# Fitting a minibinder to a DUF4440 protein

The binder covers a patch of aromatic and aliphatic side chains, edged by serines and acidic residues, on a DUF4440 domain-containing protein from Betaproteobacteria. All structures and binding outcomes here are computer predictions, not measurements.

Target: MLESIEHQIDAVEEELRLAMLASDVESLDALISPSLIFTTHFGSSISKQDDLDIHRSGALKFQAIEPSERKVLILNGLGYVSVRMRLSGAFSGSPFQEDVRFSRVWQRSQRNSWQVVVGQATVVQPK

Starting 70-residue binder: DLTAGMTPEQREQYDEIGRRSPQAQALFAALVRAKNGEIDLSREQLRASLRYLRAYGFEAPEQFIDLLNQ

Modelled complex:
Amino acid sequence: MLESIEHQIDAVEEELRLAMLASDVESLDALISPSLIFTTHFGSSISKQDDLDIHRSGALKFQAIEPSERKVLILNGLGYVSVRMRLSGAFSGSPFQEDVRFSRVWQRSQRNSWQVVVGQATVVQPK
Amino acid sequence: DLTAGMTPEQREQYDEIGRRSPQAQALFAALVRAKNGEIDLSREQLRASLRYLRAYGFEAPEQFIDLLNQ
């Protein structure tokens, strides 16, 4: 049975969310391209390794990652996603809450699995 | 109160960071608490946290680097 590319992207977006929520480094390693380019909402970069290391260390713990307003666009075999996420969690016991829009590009690997290859975060502004 | 153990300079940094990113603000507060001995962070946690803070483009990770030299 074939799932649409959109359904596949919805599925890997959920896998990513759950992996971040659980700090599941093995799943994150599989879902994130080694070529990842991720730009923060301050114009700086976070590498795949930095993201894996903060989760592996146990310093970052999410309590909730609540998606809304997800839009998926399929372009030449790539999956573009725009999704709003209300985040809560803690860094080593110091709590945070944040409302951020993520843009992600999903690409199939040579093993035909989806990986995030590009990401960018933007702060959600009040209307 | 996450600011209870902060110097006036750290409190100013905390407030400035918080205007831009609540997530980065929490990371800064955690590092201050570790510096003050209020929480224990492993070497791996310190290294990862400092790299993460620097990757977010925030100032003054040097005030926390000496935690790694112990």
């Amino acid at each position: 049975m074939l799932e649409s590319i959109e359904h596949q992207i919805d599925a890997v977006e959920e896998e990513l969310r759950l992996a971040m929520l659980a700090s599941d480094v093995e799943s994150l390693d599989a879902l994130i391209s080694p070529s990842l380019i991720f730009t923060t909402h301050f114009g700086s970069s976070i590498s795949k390794q930095d993201d894996l290391d903060i989760h592996r260390s146990g310093a970052l713990k999410f309590q909730a990652i609540e998606p809304s307003e997800r839009k998926v666009l399929i372009l030449n075999g790539l999956g573009y996603v725009s999704v709003r996420m209300r985040l809560s969690g803690a860094f080593s016991g110091s709590p945070f809450q944040e409302d951020v829009r993520f843009s992600r590009v999903w690409q199939r690997s040579q093993r035909n699995s989806w990986q995030v290859v590009v990401g960018q975060a933007t702060v959600v502004q009040p209307k | 109160d996450l600011t209870a153990g902060m110097t006036p300079e750290q409190r100013e940094q905390y407030d400035e960071i918080g205007r831009r990113s609540p997530q980065a603000q929490a990371l800064f507060a955690a590092l201050v608490r570790a510096k003050n001995g209020e929480i224990d962070l492993s070497r791996e946690q310190l290294r990862a946290s400092l790299r993460y803070l620097r990757a977010y483009g925030f100032e003054a990770p040097e005030q926390f680097i000496d935690l790694l030299n112990q």

Each variant is compared with the working design, the best so far. Swapped residues are always the binder's, and the residues they touch are the target's.

## Variant 1

Ala26 rests on Ser94 and Phe96, Ile39 grazes Ser92, and Ala55 touches Ile46 while its backbone hydrogen-bonds to Ser44. Do Ala26→Lys, Ile39→Leu and Ala55→Gly reduce predicted affinity?

Yes, sharply, leaving no reliable binding position. Lysine may crowd Phe96, and glycine may loosen the binder's third helix.

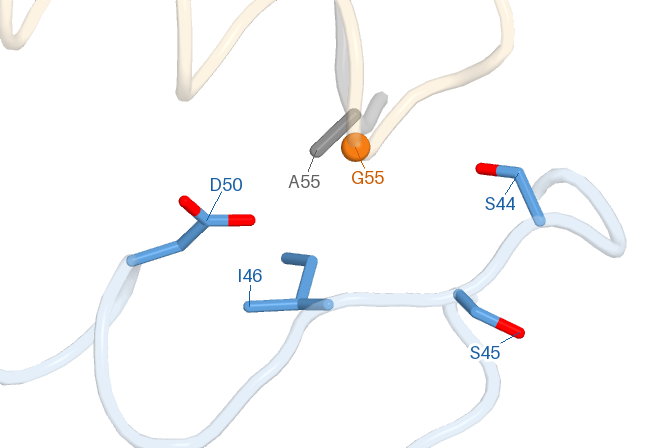
Ala55→Gly near target Ser44 and Ile46, with old side chains gray, new ones orange and target residues blue. These views use one predicted model apiece and draw its polar contacts as dashes; the text counts only contacts that most of the models share.

## Variant 2

Ser49, in the third helix, brushes Ile54 and Ala59; Phe58, in the fourth, lies against Phe42. Would Ser49→Met and Phe58→Met be a step backward?

No, a predicted step forward, and both swaps are kept. Met58 retains Phe42 and Met49 settles on Ala59, perhaps benefiting from its longer, nonpolar side chain.

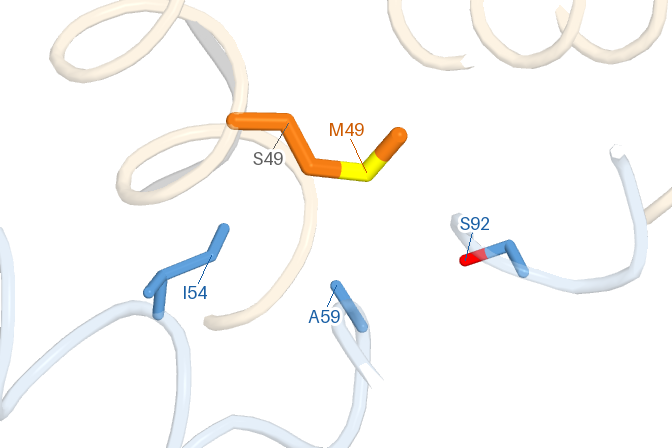
Ser49→Met beside target Ile54 and Ala59.

## Variant 3

In the second helix, Gln23 meets Phe91, Phe96 and Glu98, Ala29 skims Ser94, and Ala30 contacts Phe91 and Ser94. Ala55 adjoins Ser44 and Ile46. Would ordering Gln23→Met, Ala29→Gly, Ala30→His and Ala55→Val give a better binder?

No, a far worse one is predicted, with no convincing complex. Histidine or valine may be too bulky, though no swap is tested alone.

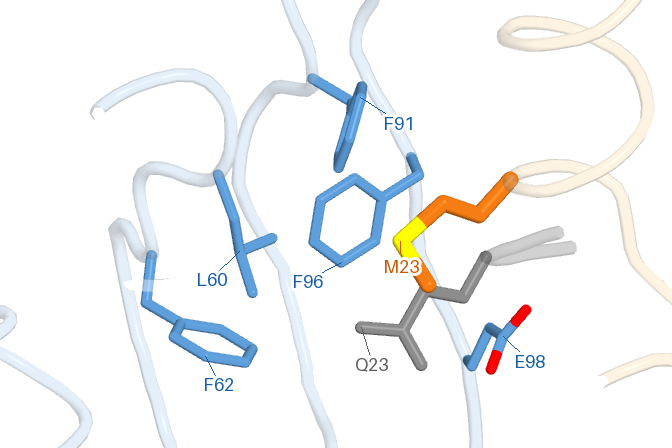
Gln23→Met among target Leu60, Phe62, Phe91 and Phe96.

## Variant 4

Loop residue Ser21 touches Phe42 and hydrogen-bonds to His41 and Glu98; Gln45 bonds to Ser57's backbone. With Ser21→Arg and Gln45→Met, does the binder become less sticky?

Yes, much less in the model, which cannot place it confidently. Arginine may not fit serine's space, and methionine cannot replace glutamine's hydrogen bond.

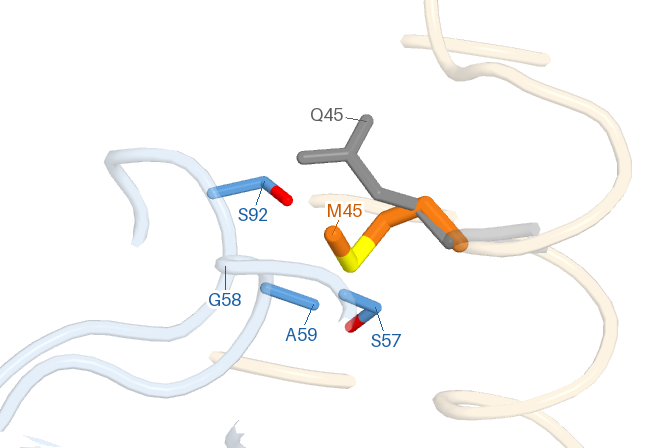
Gln45→Met near target Ser57 and Ala59, overlaid on the earlier design.

## Variant 5

Ile17, in the first helix, grazes Phe42; Gln23 meets Phe91, Phe96 and Glu98; Tyr52 covers Ile46, Ile54 and Phe91; Asp66 has no steady partner. True or false: Ile17→Leu, Gln23→Met, Tyr52→Phe and Asp66→Pro would favor binding.

True, as predicted, and all four carry forward. Met23 additionally reaches Leu60 and Phe62, Phe52 keeps tyrosine's partners, and Pro66 makes no lasting contact. Leu17 and the binder's Ala24 now press on Phe42, while Met58 leaves it and binder Gly57 loses a backbone bond to Ser44. Fuller hydrophobic packing plausibly outweighs those losses.

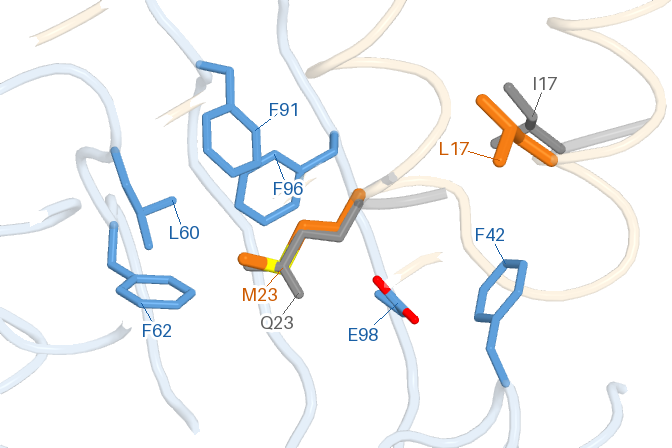
Gln23→Met and Ile17→Leu with target Phe42, Leu60, Phe62, Phe91 and Phe96.

## Variant 6

Neither Asp40, in a loop, nor Glu59, in the fourth helix, steadily touches the target. Do Asp40→Pro and Glu59→Asp reduce affinity?

No, predicted affinity is about unchanged, and the working design stays. Neither replacement gains a steady partner.

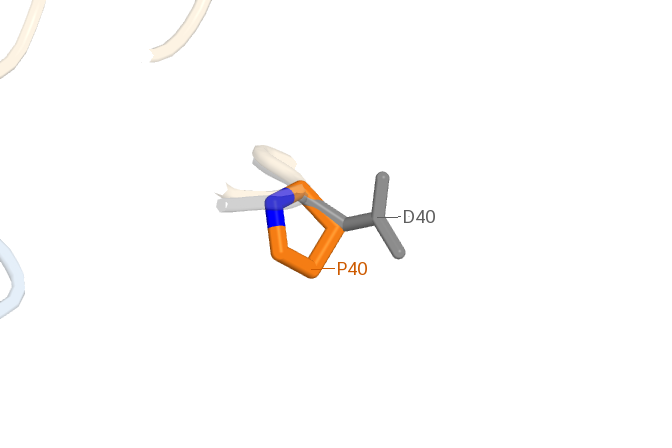
Asp40→Pro, with no target residue close enough to draw.

## Variant 7

Arg51 forms salt bridges with Asp50 and Asp53, while Phe52 covers Ile46, Ile54 and Phe91. Would Arg51→Lys and Phe52→Asp be a step backward?

Yes, modelled binding worsens greatly, with no dependable pose. Lysine preserves the charge, so the likelier cause is aspartate pushing a negative charge into a greasy patch.

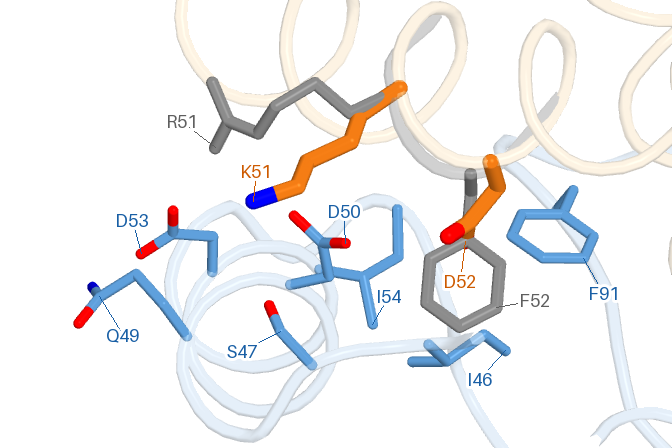
Phe52→Asp and Arg51→Lys near target Ile46, Asp50, Asp53 and Ile54, overlaid on the earlier design.

## Variant 8

Arg20 hydrogen-bonds to Phe42's backbone and Gln45 to Ser57's; Ala30 touches Phe91, and Ala55 adjoins Ser44 and Ile46. Would ordering Arg20→Thr, Ala30→Lys, Gln45→Phe and Ala55→Asn give a better binder?

No, the prediction is far worse and the docking uncertain. Two hydrogen bonds are probably forfeited, and both alanine sites may become crowded.

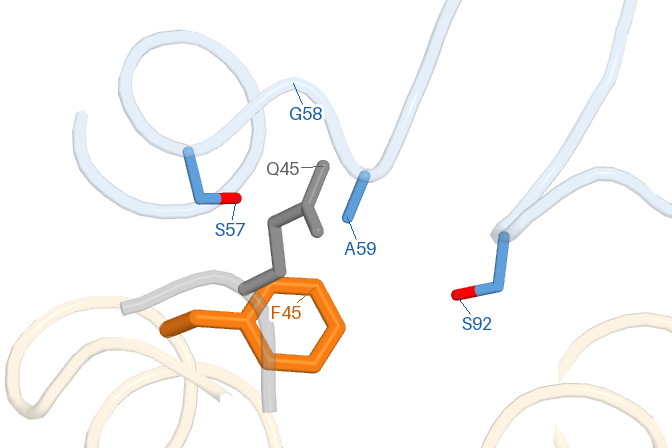
Gln45→Phe beside target Ser57 and Ala59.

## Variant 9

On the third helix, Glu44 leans on Ser57, and Ala48 on Asp53 and Ile54. With Glu44→Gln and Ala48→Ser, does the binder become less sticky?

No, it is predicted to be about equally sticky, and neither swap is kept. The contacts persist, and Ser48 adds a hydrogen bond to Ser57, which may merely replace one to water.

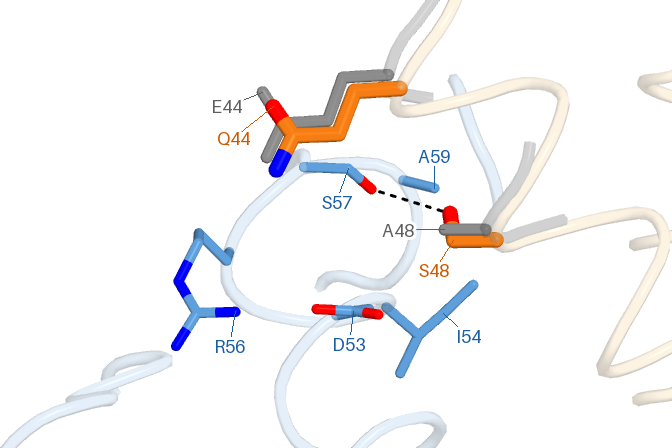
Ala48→Ser and Glu44→Gln with target Asp53, Ile54 and Ser57.

## Variant 10

Ala29 skims Ser94, Leu41 skims Ser92, Met49 rests on Ala59, and Phe52 covers Ile46, Ile54 and Phe91. True or false: Ala29→Lys, Leu41→Met, Met49→Arg and Phe52→Tyr would favor binding.

False; they strongly disfavor predicted binding, and no trustworthy complex emerges. Earlier designs accommodate Tyr52, so suspicion falls more on arginine's charge at a nonpolar contact.

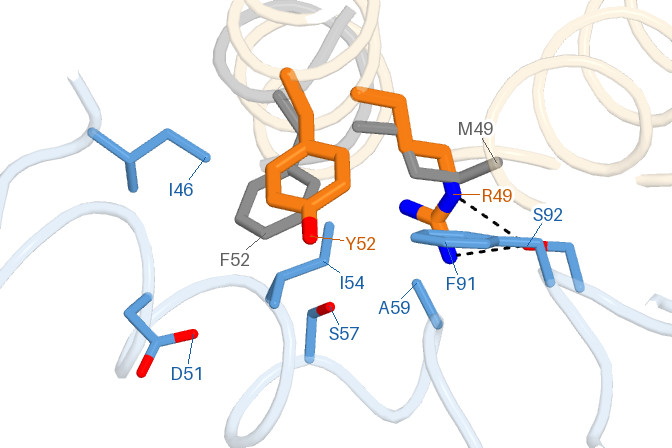
Phe52→Tyr and Met49→Arg near target Ile46, Ile54, Ala59 and Phe91.

## Variant 11

Ser21 hydrogen-bonds to His41 and Glu98, and Ala30 touches Phe91. Do Ser21→Ile and Ala30→Leu reduce affinity?

Yes, computed affinity falls steeply and the binder's placement is unresolved. Isoleucine has no hydroxyl for those bonds, and either larger side chain could obstruct a close fit.

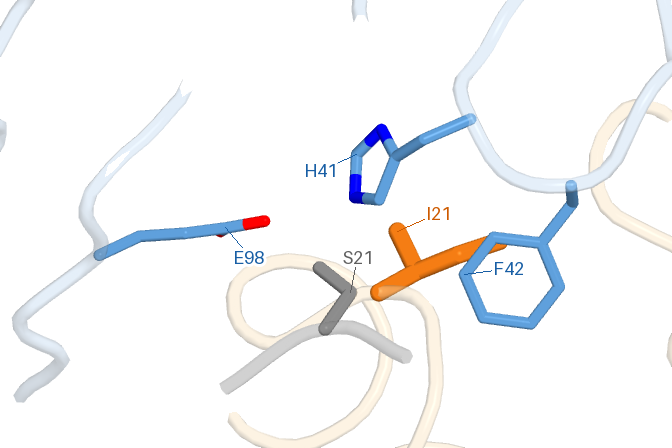
Ser21→Ile by target His41, Phe42 and Glu98, overlaid on the earlier design.

## Variant 12

Leu27, in the second helix, sits against Phe91, and Arg51 pairs with Asp50 and Asp53. Would Leu27→Trp and Arg51→Asn be a step backward?

Yes, a large predicted one, without a credible pose. Neutral asparagine cannot form salt bridges, and tryptophan may overfill leucine's space.

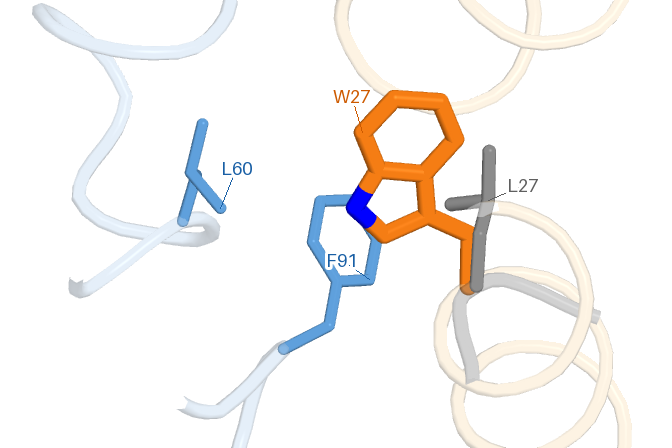
Leu27→Trp beside target Leu60 and Phe91.

## Variant 13

Loop residues Ala4 and Asp40, and Pro61 in the fourth helix, all lack steady target contacts. Would ordering Ala4→Glu, Asp40→Pro and Pro61→Ala give a better binder?

Yes, a better one is predicted, and it becomes the working design. None of the replacements gains a partner, though the binder's Tyr56 picks up Thr40. The contacts do little to explain the gain.

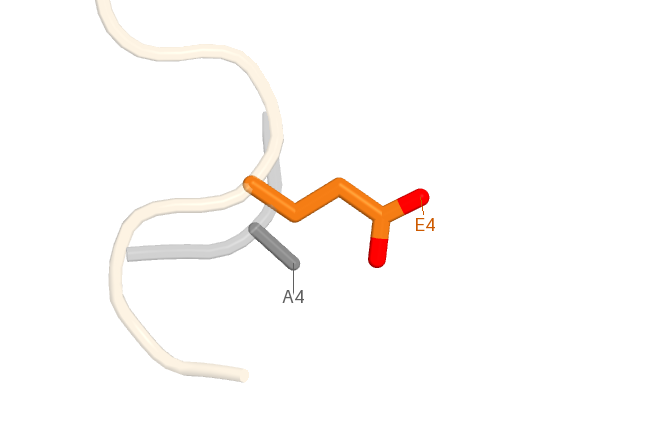
Ala4→Glu, with no target residue within drawing range.

## Variant 14

Leu17 touches Phe42; Ala26 meets Ser94 and Phe96; Ala48 meets Asp53 and Ile54; Ala55 adjoins Ser44 and Ile46. With Leu17→Ala, Ala26→Tyr, Ala48→Lys and Ala55→Leu, does the binder become less sticky?

Yes, far less by prediction, with no settled binding position. Enlarging three close-set alanines probably forces the helices away, and Ala17 may fall short of Phe42.

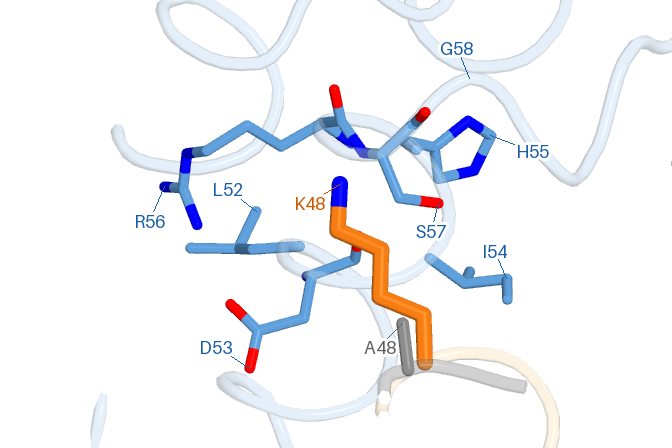
Ala48→Lys near target Asp53, Ile54 and Ser57, overlaid on the earlier design.

## Variant 15

Ser21 hydrogen-bonds to His41 and Glu98; Met23 contacts Leu60, Phe91 and Phe96, and its backbone bonds to Glu98. True or false: Ser21→Val and Met23→Gln would favor binding.

False; predicted binding is much weaker. Val21 still touches His41 and Phe42 but loses both hydrogen bonds, and Gln23 gives up Leu60 and the backbone bond. Elsewhere, binder Pro22 leaves Gln97 while Ala30 gains a backbone bond to Ser94. The lost bonds to Glu98 and His41 likely matter, along with the reduced packing.

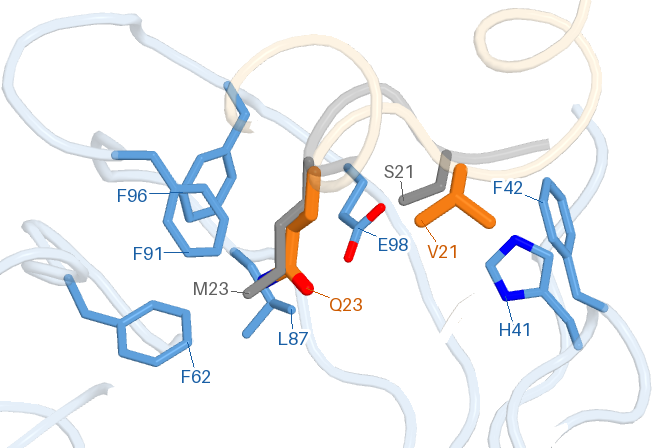
Met23→Gln and Ser21→Val with target His41, Phe42, Phe91, Phe96 and Glu98.

## Variant 16

Gly57, in a loop, and Ile65, in the fourth helix, have no steady target partners. Do Gly57→Arg and Ile65→Glu reduce affinity?

No, they raise predicted affinity, and both are kept. Neither gains a steady contact. The binder's Phe52 trades Phe91 for Asp51, and Arg51 loses its salt bridge to Asp50, shifts that leave the improvement unexplained.

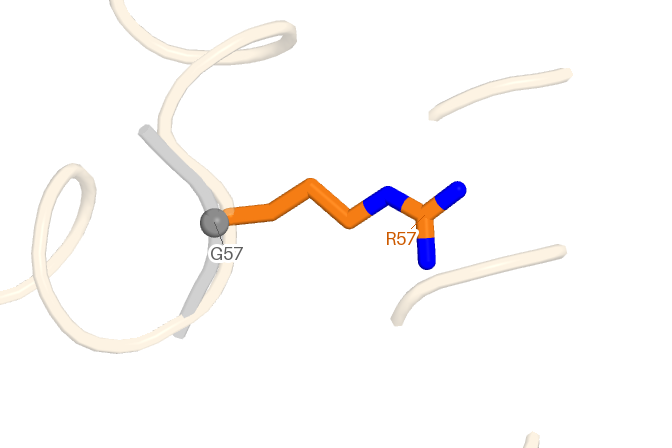
Gly57→Arg, with no target residue near enough to show.

## What the target wants

The best design combines the swaps of variants 2, 5, 13 and 16. Its modelled interface is confident, and its predicted binding is far better than the starting binder's.

Final binder: DLTEGMTPEQREQYDELGRRSPMAQALFAALVRAKNGEIPLSREQLRAMLRFLRAYRMEAAEQFEPLLNQ

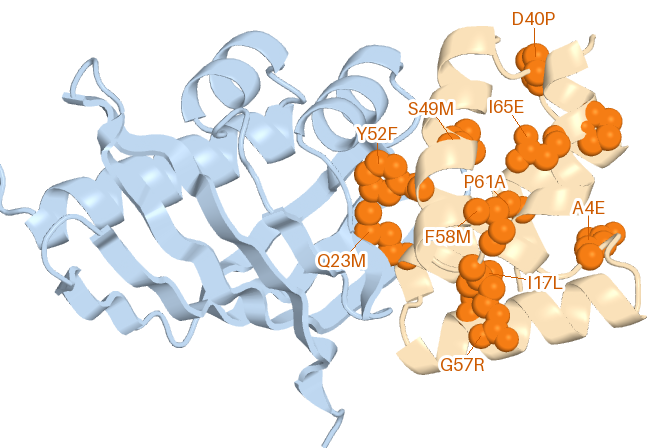
The final complex, target pale blue and binder pale orange, with side chains changed from the start as orange spheres.

The predictions favor nonpolar side chains against the target's hydrophobic patches: binder Leu17 and Ala24 on Phe42, Met23 among Leu60, Phe91 and Phe96, Leu27 on Phe91, Met49 on Ala59, Phe52 on Ile46 and Ile54, and Tyr56's ring on Thr40 and Phe42.

They also favor keeping the binder's polar anchors: Ser21 bonding to His41 and Glu98, Gln45 to Ser57's backbone, and Arg51 pairing with Asp53. Binder positions 26, 30, 48 and 55 appear to need small side chains; alanine suits all four, and serine is tolerated at 48.

The models argue against bulk at those tight sites, charges at binder positions 49 and 52, and the loss of Ser21's hydroxyl. Because every variant combines swaps, these preferences for individual positions remain inferences.